Q: The target is the small CPxCG-related zinc finger protein: MNDCDECRDIVQGQAGAQGHARLISLGDVRSLAVVKGRARQEAFVCSTCAAEWDYIHATRGERAGWFRQ

The starting antibody Fv, with each chain numbered sequentially, is: VH: EVQLVQSGAEVKKPGASVKVSCKASGYTFTDRIMHWVRQAPGQGLEWIGGIIIDENFAFYRRKFQGRVTMTADTSTSTVYMELSSLRSEDTAVYYCARSMSVRSPFGYWGQGTLVTVSS VL: DVQVTQSPSSLSASVGDRVTITCRSSESVIGLGGTNYLSWYLHKPGKAPQLLIYEASNRLSGVPDRFSGSGSGTDFTLTISSLQPEDFATYYCQQYLGYPYTFGQGTKVEIK

A model of the two together, with the target as the first chain:
Amino acid sequence: MNDCDECRDIVQGQAGAQGHARLISLGDVRSLAVVKGRARQEAFVCSTCAAEWDYIHATRGERAGWFRQ
Amino acid sequence: EVQLVQSGAEVKKPGASVKVSCKASGYTFTDRIMHWVRQAPGQGLEWIGGIIIDENFAFYRRKFQGRVTMTADTSTSTVYMELSSLRSEDTAVYYCARSMSVRSPFGYWGQGTLVTVSS
Amino acid sequence: DVQVTQSPSSLSASVGDRVTITCRSSESVIGLGGTNYLSWYLHKPGKAPQLLIYEASNRLSGVPDRFSGSGSGTDFTLTISSLQPEDFATYYCQQYLGYPYTFGQGTKVEIK
């Protein structure tokens, strides 16, 4: 993987950690299955290096923050 | 109720461009992603790219980068795919297909548009 | 890119037979939360592809229960428990975890 420096600097798994300006939102990940209580999961792609990221929008005490594909 | 209706068959010469349309109905057009998939004669299915309509953001498989453009017209609920610098190996049936989001399967498909590229 | 390979490329079968098709990806298709982003489609000439199975094992509403999917990570199977006349078609698996989304080369199921 040829992640750019900004992607390499993302703190993973930490709620509220910042991304960077070149991450493009691809919108929320949705399942055809009905799943209650699932935290909002938003997918991103970096316009510089094409790295794919997810952000979990948990509010408290959950696994949240940035996760590299 | 969900329908994706594509434009008719096209015959093109090498070097030309083709623009295929996919008109959507039966759902909130801006709330989904439209993908394009092709099948060349005797070949399997090949994903070309997709457009996130709400964000007006298109993304393409690398081999098509620079030759393909995907656009949406929200006033007519229509997605377009334009493929330029056509070659004979671009002869295929081109399908539009809808997903609910990224990382979602393609639940609804258009009827397909045959594009033939011959000299 | 994630390579997706199906086996066999074709098979001949009779109505009532049990049919098994395998799909192997070059990388795991497990995403966040343990979801396997692997789907199966049925495709007949002159018709649009039809989604059968999503997330490896979930049957789409309206798909007959003779179709089932199984597997995890890199190895997946589509099973048709008792083949029907309308099931003679080409079947494709697809990974949709990451871009580019990729399909297997297809498995043609023909009447014996």

A: Every structure here, and every gain, loss or tie in binding, is computed rather than measured.

Q: Is the heavy V102P variant a stronger binder?

A: Yes, it is predicted to be stronger. In CDR-H3, valine meets only target Leu26, while proline also nestles against Gly27, Asp28 and Ala43. Its compact ring seems to suit this junction of strand and loop, though the pose also shifts, bringing heavy Ile52 and Glu55 against target Ile24. This becomes the working design.

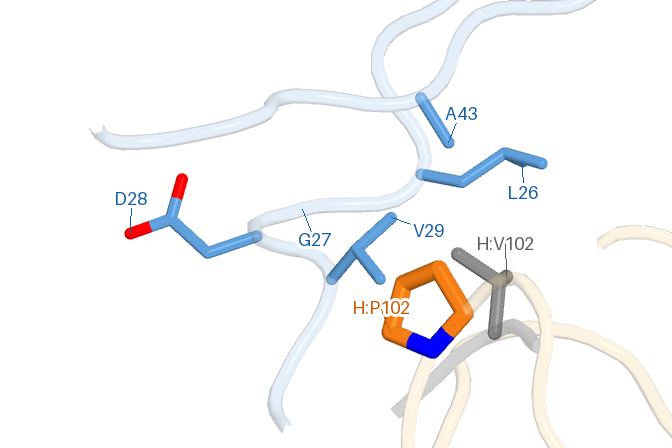
Heavy V102P is shown with the old side chain gray, the new one orange, and target Leu26 through Val29 and Ala43 blue. Dashes in these pictures mark polar contacts in a single prediction; a bond that most other predictions lack is treated as absent in the text.

Q: Which way does affinity move with light G33L and Y99F together?

A: Upward, by prediction. In CDR-L1, leucine reaches target Arg38 and Gln41, where glycine has no lasting contact. In CDR-L3, phenylalanine keeps tyrosine's contact and backbone hydrogen bond with target Glu52 and adds Leu26. Extra packing at either site could explain the gain, and both swaps carry forward.

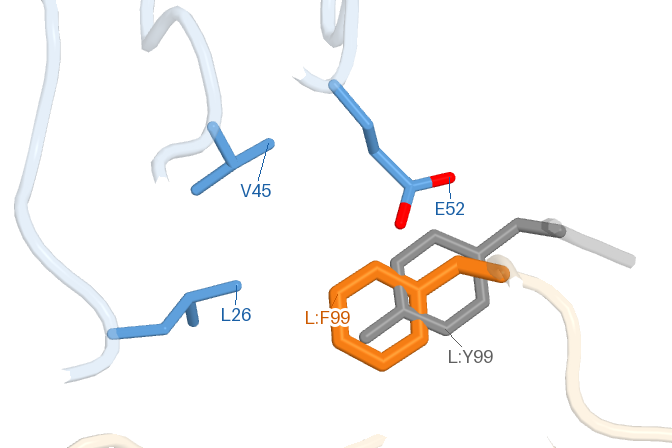
Light Y99F appears with target Leu26, Val45 and Glu52.

Q: What shift is predicted for heavy M100Y with P102L?

A: Downward; affinity likely drops sharply. Tyrosine loses methionine's faint touch on target Arg30. Leucine keeps target Leu26 and Ala43 but gives up proline's hold on Gly27 through Val29. That loss is a plausible cause, though the paired swaps cannot be separated. Neither is kept.

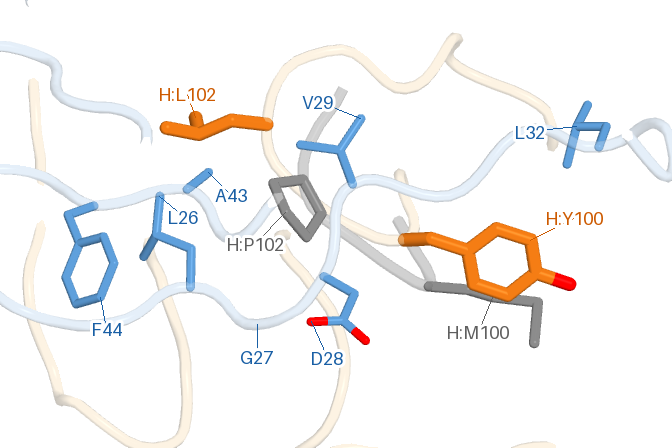
Heavy M100Y and P102L appear with target Leu26 through Val29, Leu32 and Ala43.

Q: Does heavy F57W help, hurt, or come out neutral?

A: Neutral, as modelled. Either CDR-H2 ring lies across target Ile24, Val45 and Ser47, so the larger one apparently adds nothing useful. The working design keeps phenylalanine.

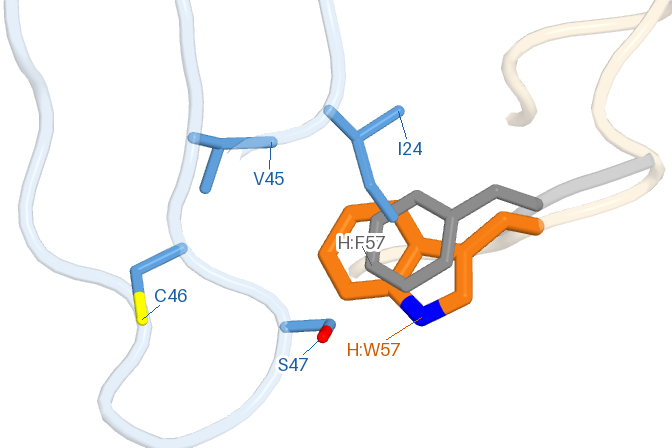
Heavy F57W is drawn with target Ile24, Val45 and Ser47.

Q: Is binding diminished in the light E55L variant?

A: Yes, predicted binding is diminished. This CDR-L2 glutamate hydrogen-bonds to target Ser31, which leucine's side chain cannot do. Light Leu33 and Thr35 also lose their contacts with target Arg38. The glutamate stays.

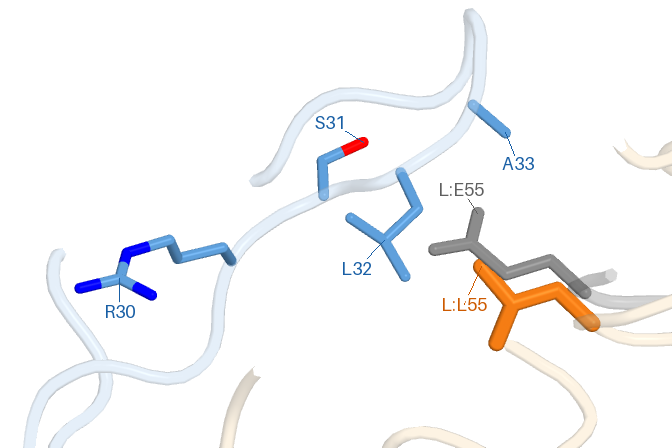
Light E55L is shown with target Arg30 through Ala33.

Q: After heavy F57S and light L33I, how well does the antibody bind?

A: Far less well, the prediction suggests. Serine abandons target Ile24 and Val45 and only grazes Ser47, while isoleucine keeps target Arg38 but loses Gln41. Uncovering the hydrophobic strand residues may be costly, but this round isolates neither swap. Both are dropped.

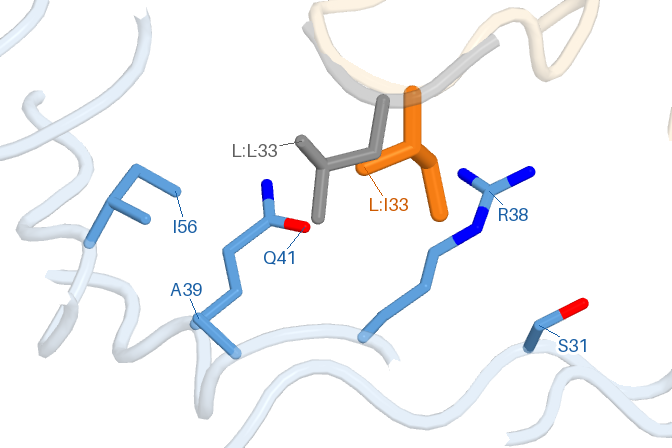
Light L33I appears with target Arg38, Ala39, Gln41 and Ile56.

Q: Do heavy P102Y and light N58M make a stronger binder?

A: No, a weaker one is predicted. Tyrosine gains a hydrogen bond to target Glu52 but loses Gly27 and Asp28. Methionine rests against target Ala33, which asparagine only skims. The new contacts apparently fail to make up for those lost, so the working design stands.

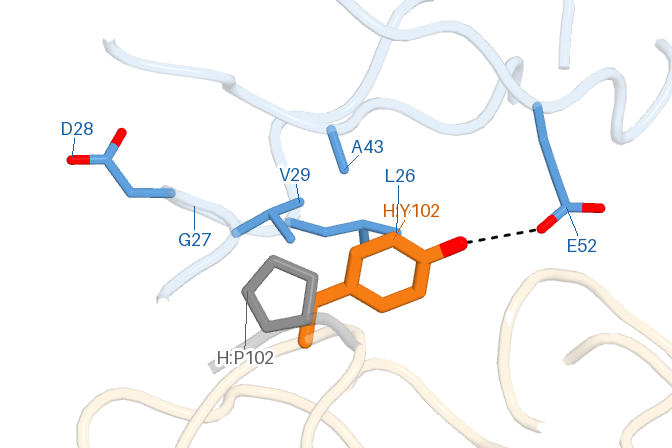
Heavy P102Y is drawn with target Leu26 through Val29, Ala43 and Glu52.

Q: Where does affinity move with heavy E55Q?

A: Nowhere much; computed affinity stays put. Both side chains lean on target Ile24 from CDR-H2, suggesting that this contact needs no charge. The swap is not adopted.

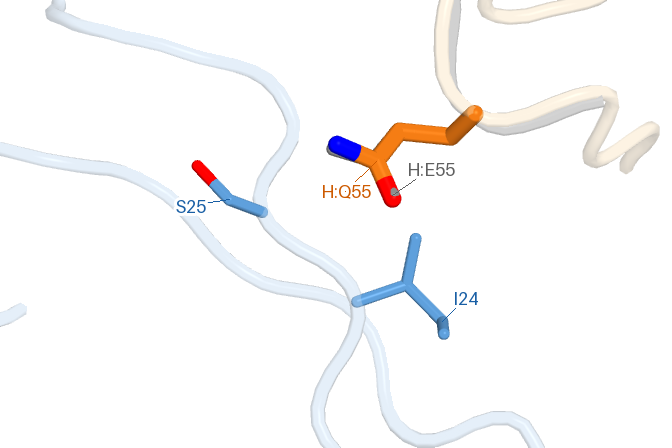
Heavy E55Q appears with target Ile24 and Ser25.

Q: In which direction is heavy I52Q predicted to shift affinity?

A: Upward; it likely rises. Glutamine in CDR-H2 sits against target Leu26, as isoleucine does, so that contact alone does not explain the gain. Elsewhere, heavy Arg103 gains a hydrogen bond to target Gln69 and light Phe99 reaches target Val45, hinting at an indirect effect. The swap joins the working design.

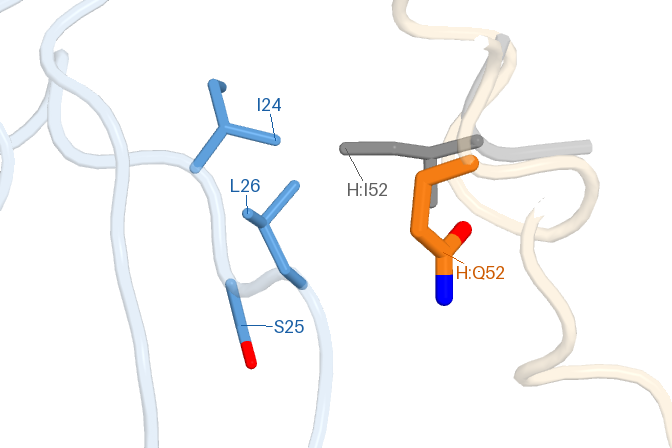
Heavy I52Q is shown with target Ile24, Ser25 and Leu26.

Q: How does heavy M100E with G107L rate: helpful, harmful or neutral?

A: Helpful, by prediction. Within CDR-H3, glutamate keeps methionine's backbone hydrogen bond to target Arg30, and leucine brushes target Leu32 where glycine has no steady partner. An acid near arginine or a little more hydrophobic cover might contribute, but the contacts hardly change and leave the cause open. Both swaps are kept.

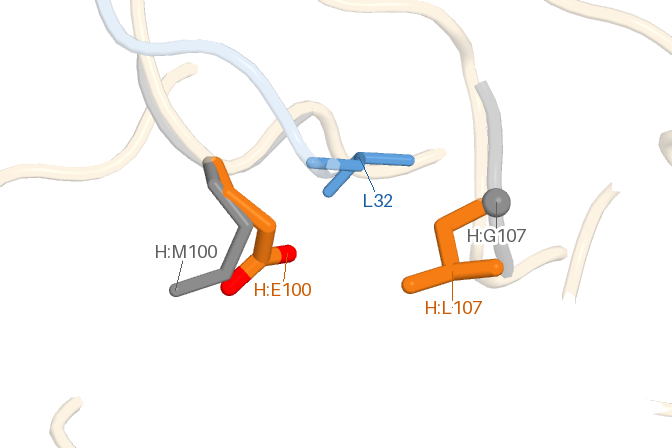
Heavy M100E and G107L appear with target Leu32.

Q: Does heavy E55H diminish binding?

A: No, modelled binding is about the same. Histidine retains the contact with target Ile24, reaches Ser25 and hydrogen-bonds to its backbone. Added contacts need not bring a net benefit, and the glutamate remains.

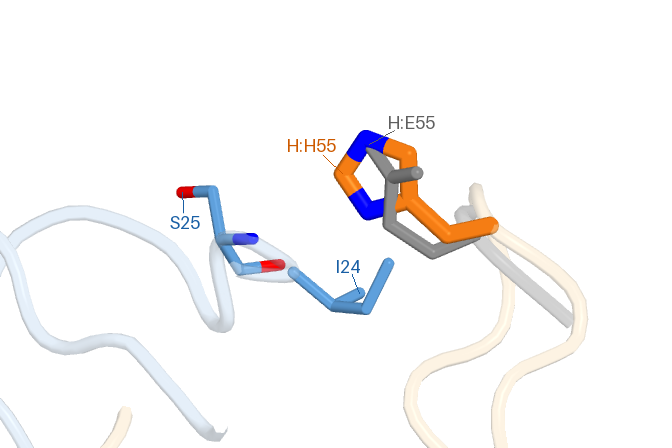
Heavy E55H is drawn with target Ile24 and Ser25.

Q: How well does it bind after light E55Q and F99R?

A: It is expected to bind far less well. Glutamine preserves the hydrogen bond to target Ser31. Arginine forms a salt bridge with target Glu52 but loses phenylalanine's contact with Leu26. Burying a charge beside hydrophobic residues may cost more than the bridge repays, though removing the charge of light Glu55 could also matter. Neither swap carries forward.

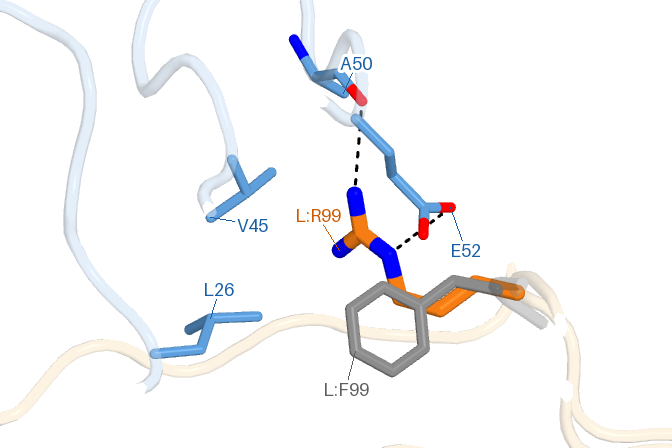
Light F99R appears with target Leu26, Val45, Ala50 and Glu52.

Q: Is the variant with light Y37T and L97Q a stronger binder?

A: No, it is predicted to bind about as well. Threonine loses tyrosine's marginal contacts with target Val29 and Gln41, while glutamine trades leucine's packing against target Gln69 for a backbone hydrogen bond. Gains and losses elsewhere may cancel. The working design is unchanged.

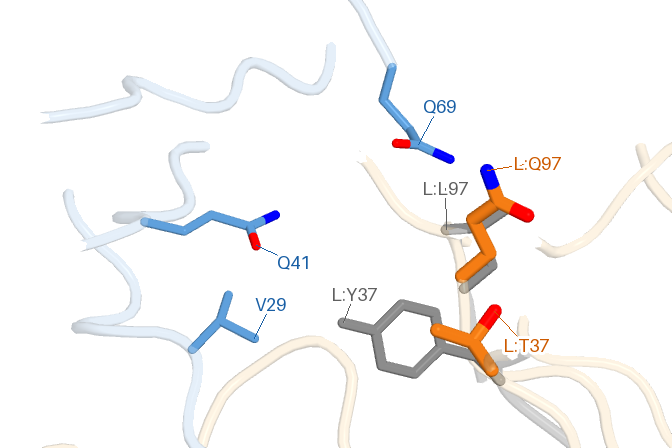
Light Y37T and L97Q are shown with target Val29, Gln41 and Gln69.

Q: Which direction does affinity take with heavy S101D and P102V?

A: Steeply downward, as computed. Aspartate keeps serine's hydrogen bond to the backbone of target Arg30 but now leans on Asp28. Valine retains only target Leu26 from proline's broad footprint, and heavy Glu100 loses its backbone bond to target Arg30. The first round points to losing proline as one cause, and placing an acid beside target Asp28 may add to it. Both swaps are set aside.

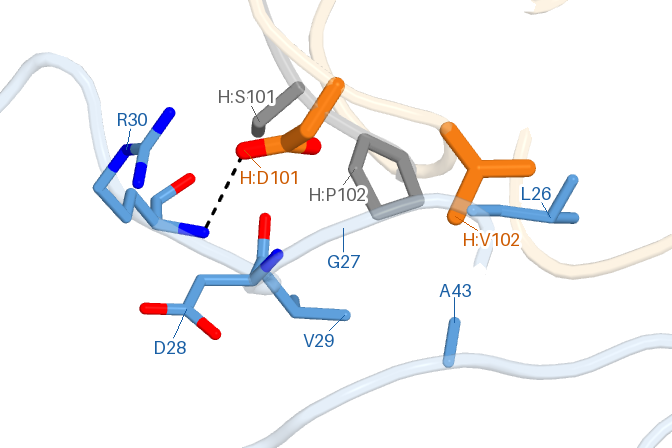
Heavy S101D and P102V appear with target Leu26 through Arg30 and Ala43.

Q: What is the predicted shift with light E55R?

A: Downward; affinity likely drops. Arginine touches target Ser31 without glutamate's hydrogen bond, and light Tyr54 loses its grip on target Ala33. As with leucine here, the missing bond and disturbed neighbors may be responsible. Glutamate is retained.

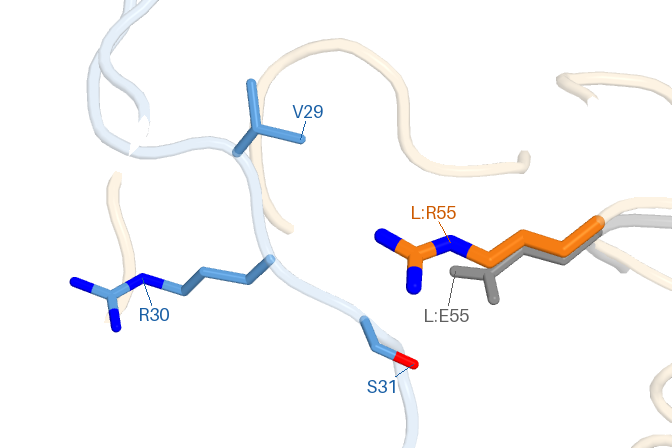
Light E55R is drawn with target Val29, Arg30 and Ser31.

Q: Does pairing heavy E100D with light E55R help, hurt, or neither?

A: It hurts predicted binding. Aspartate preserves the backbone bond to target Arg30. The new arginine hydrogen-bonds to the backbone of that same residue, but again lacks the bond to target Ser31 and sits near the like charge of target Arg38. Since light E55R is unfavorable alone, it could account for the result. Neither swap stays.

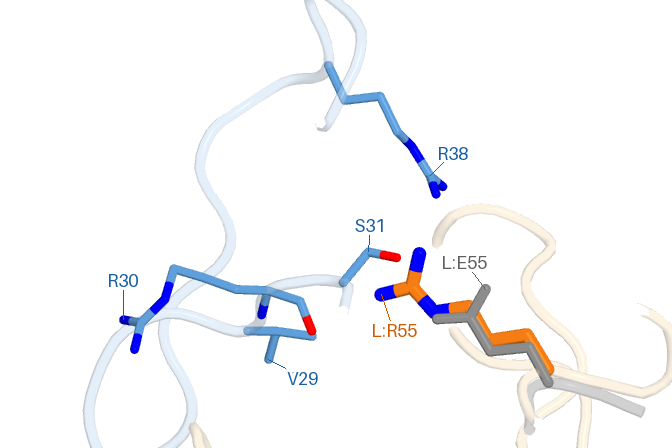
Light E55R appears with target Val29 through Ser31 and Arg38.

Q: Is binding diminished by light N58M alone?

A: No, computed binding is essentially unchanged. Asparagine and methionine both merely graze target Ala33, and the swap is left out. This suggests that heavy P102Y drives the earlier paired loss, although the working design differs between those rounds.

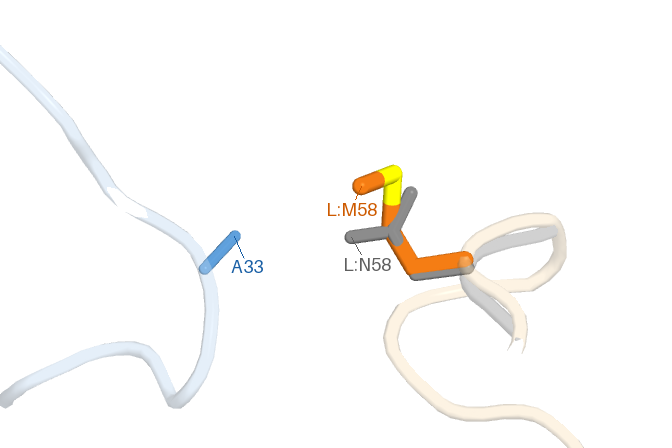
Light N58M is shown with target Ala33.

Q: After heavy D31E and light G98K, how well does it bind?

A: Probably about as well as before, by prediction. The longer CDR-H1 acid just reaches target Arg30, which aspartate does not steadily touch. Lysine in CDR-L3 keeps glycine's glancing contact with target Glu52 and brushes Gln69. Such contacts seem too slight to matter, and neither swap is taken up.

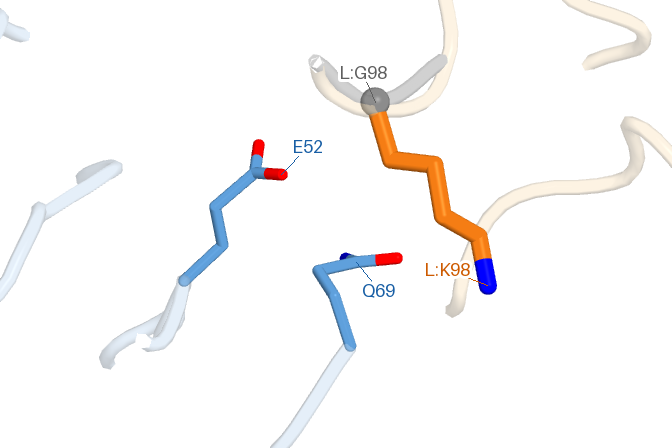
Light G98K appears with target Glu52 and Gln69.

Q: Which design ranks best overall?

A: The one carrying heavy I52Q, M100E, V102P and G107L with light G33L and Y99F. Its interface is confidently modelled, and it is predicted to bind far better than the start.

Its sequence is: VH: EVQLVQSGAEVKKPGASVKVSCKASGYTFTDRIMHWVRQAPGQGLEWIGGIQIDENFAFYRRKFQGRVTMTADTSTSTVYMELSSLRSEDTAVYYCARSESPRSPFLYWGQGTLVTVSS VL: DVQVTQSPSSLSASVGDRVTITCRSSESVIGLLGTNYLSWYLHKPGKAPQLLIYEASNRLSGVPDRFSGSGSGTDFTLTISSLQPEDFATYYCQQYLGFPYTFGQGTKVEIK

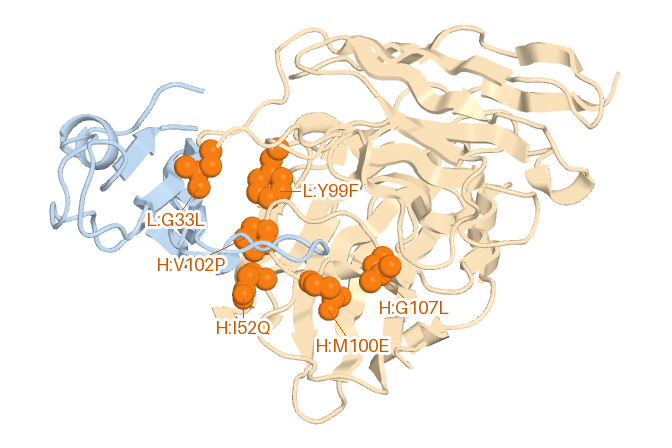
The whole complex shows the target pale blue and the binder pale orange, with side chains that differ from the start as orange spheres.

Q: What does this target want from a binder?

A: The predictions favor close cover of the hydrophobic strand surface at target Ile24, Leu26, Ala43 and Val45. That means proline at heavy 102, an aromatic ring at heavy 57 and phenylalanine at light 99. Heavy Gln52 adds a polar edge, hydrogen-bonding to the backbone of target Leu26 in the final model.

Along the target loop from Arg30 to Ala33, they favor hydrogen bonds from light Glu55, heavy Ser101 and the backbone of heavy Glu100, with packing from heavy Pro105 and light Tyr54. Light Leu33 extends the cover to target Arg38 and Gln41. Heavy Arg103 pairs with target Asp54, and light Leu32 meets target Ile56 and Phe67, though neither position is varied here.

They disfavor leucine or arginine at light 55 and valine at heavy 102. On the less direct evidence of paired swaps, they also argue against leucine or tyrosine at heavy 102, serine at heavy 57 and arginine at light 99. Overall, they favor preserving close packing over trading it for a new hydrogen bond or salt bridge.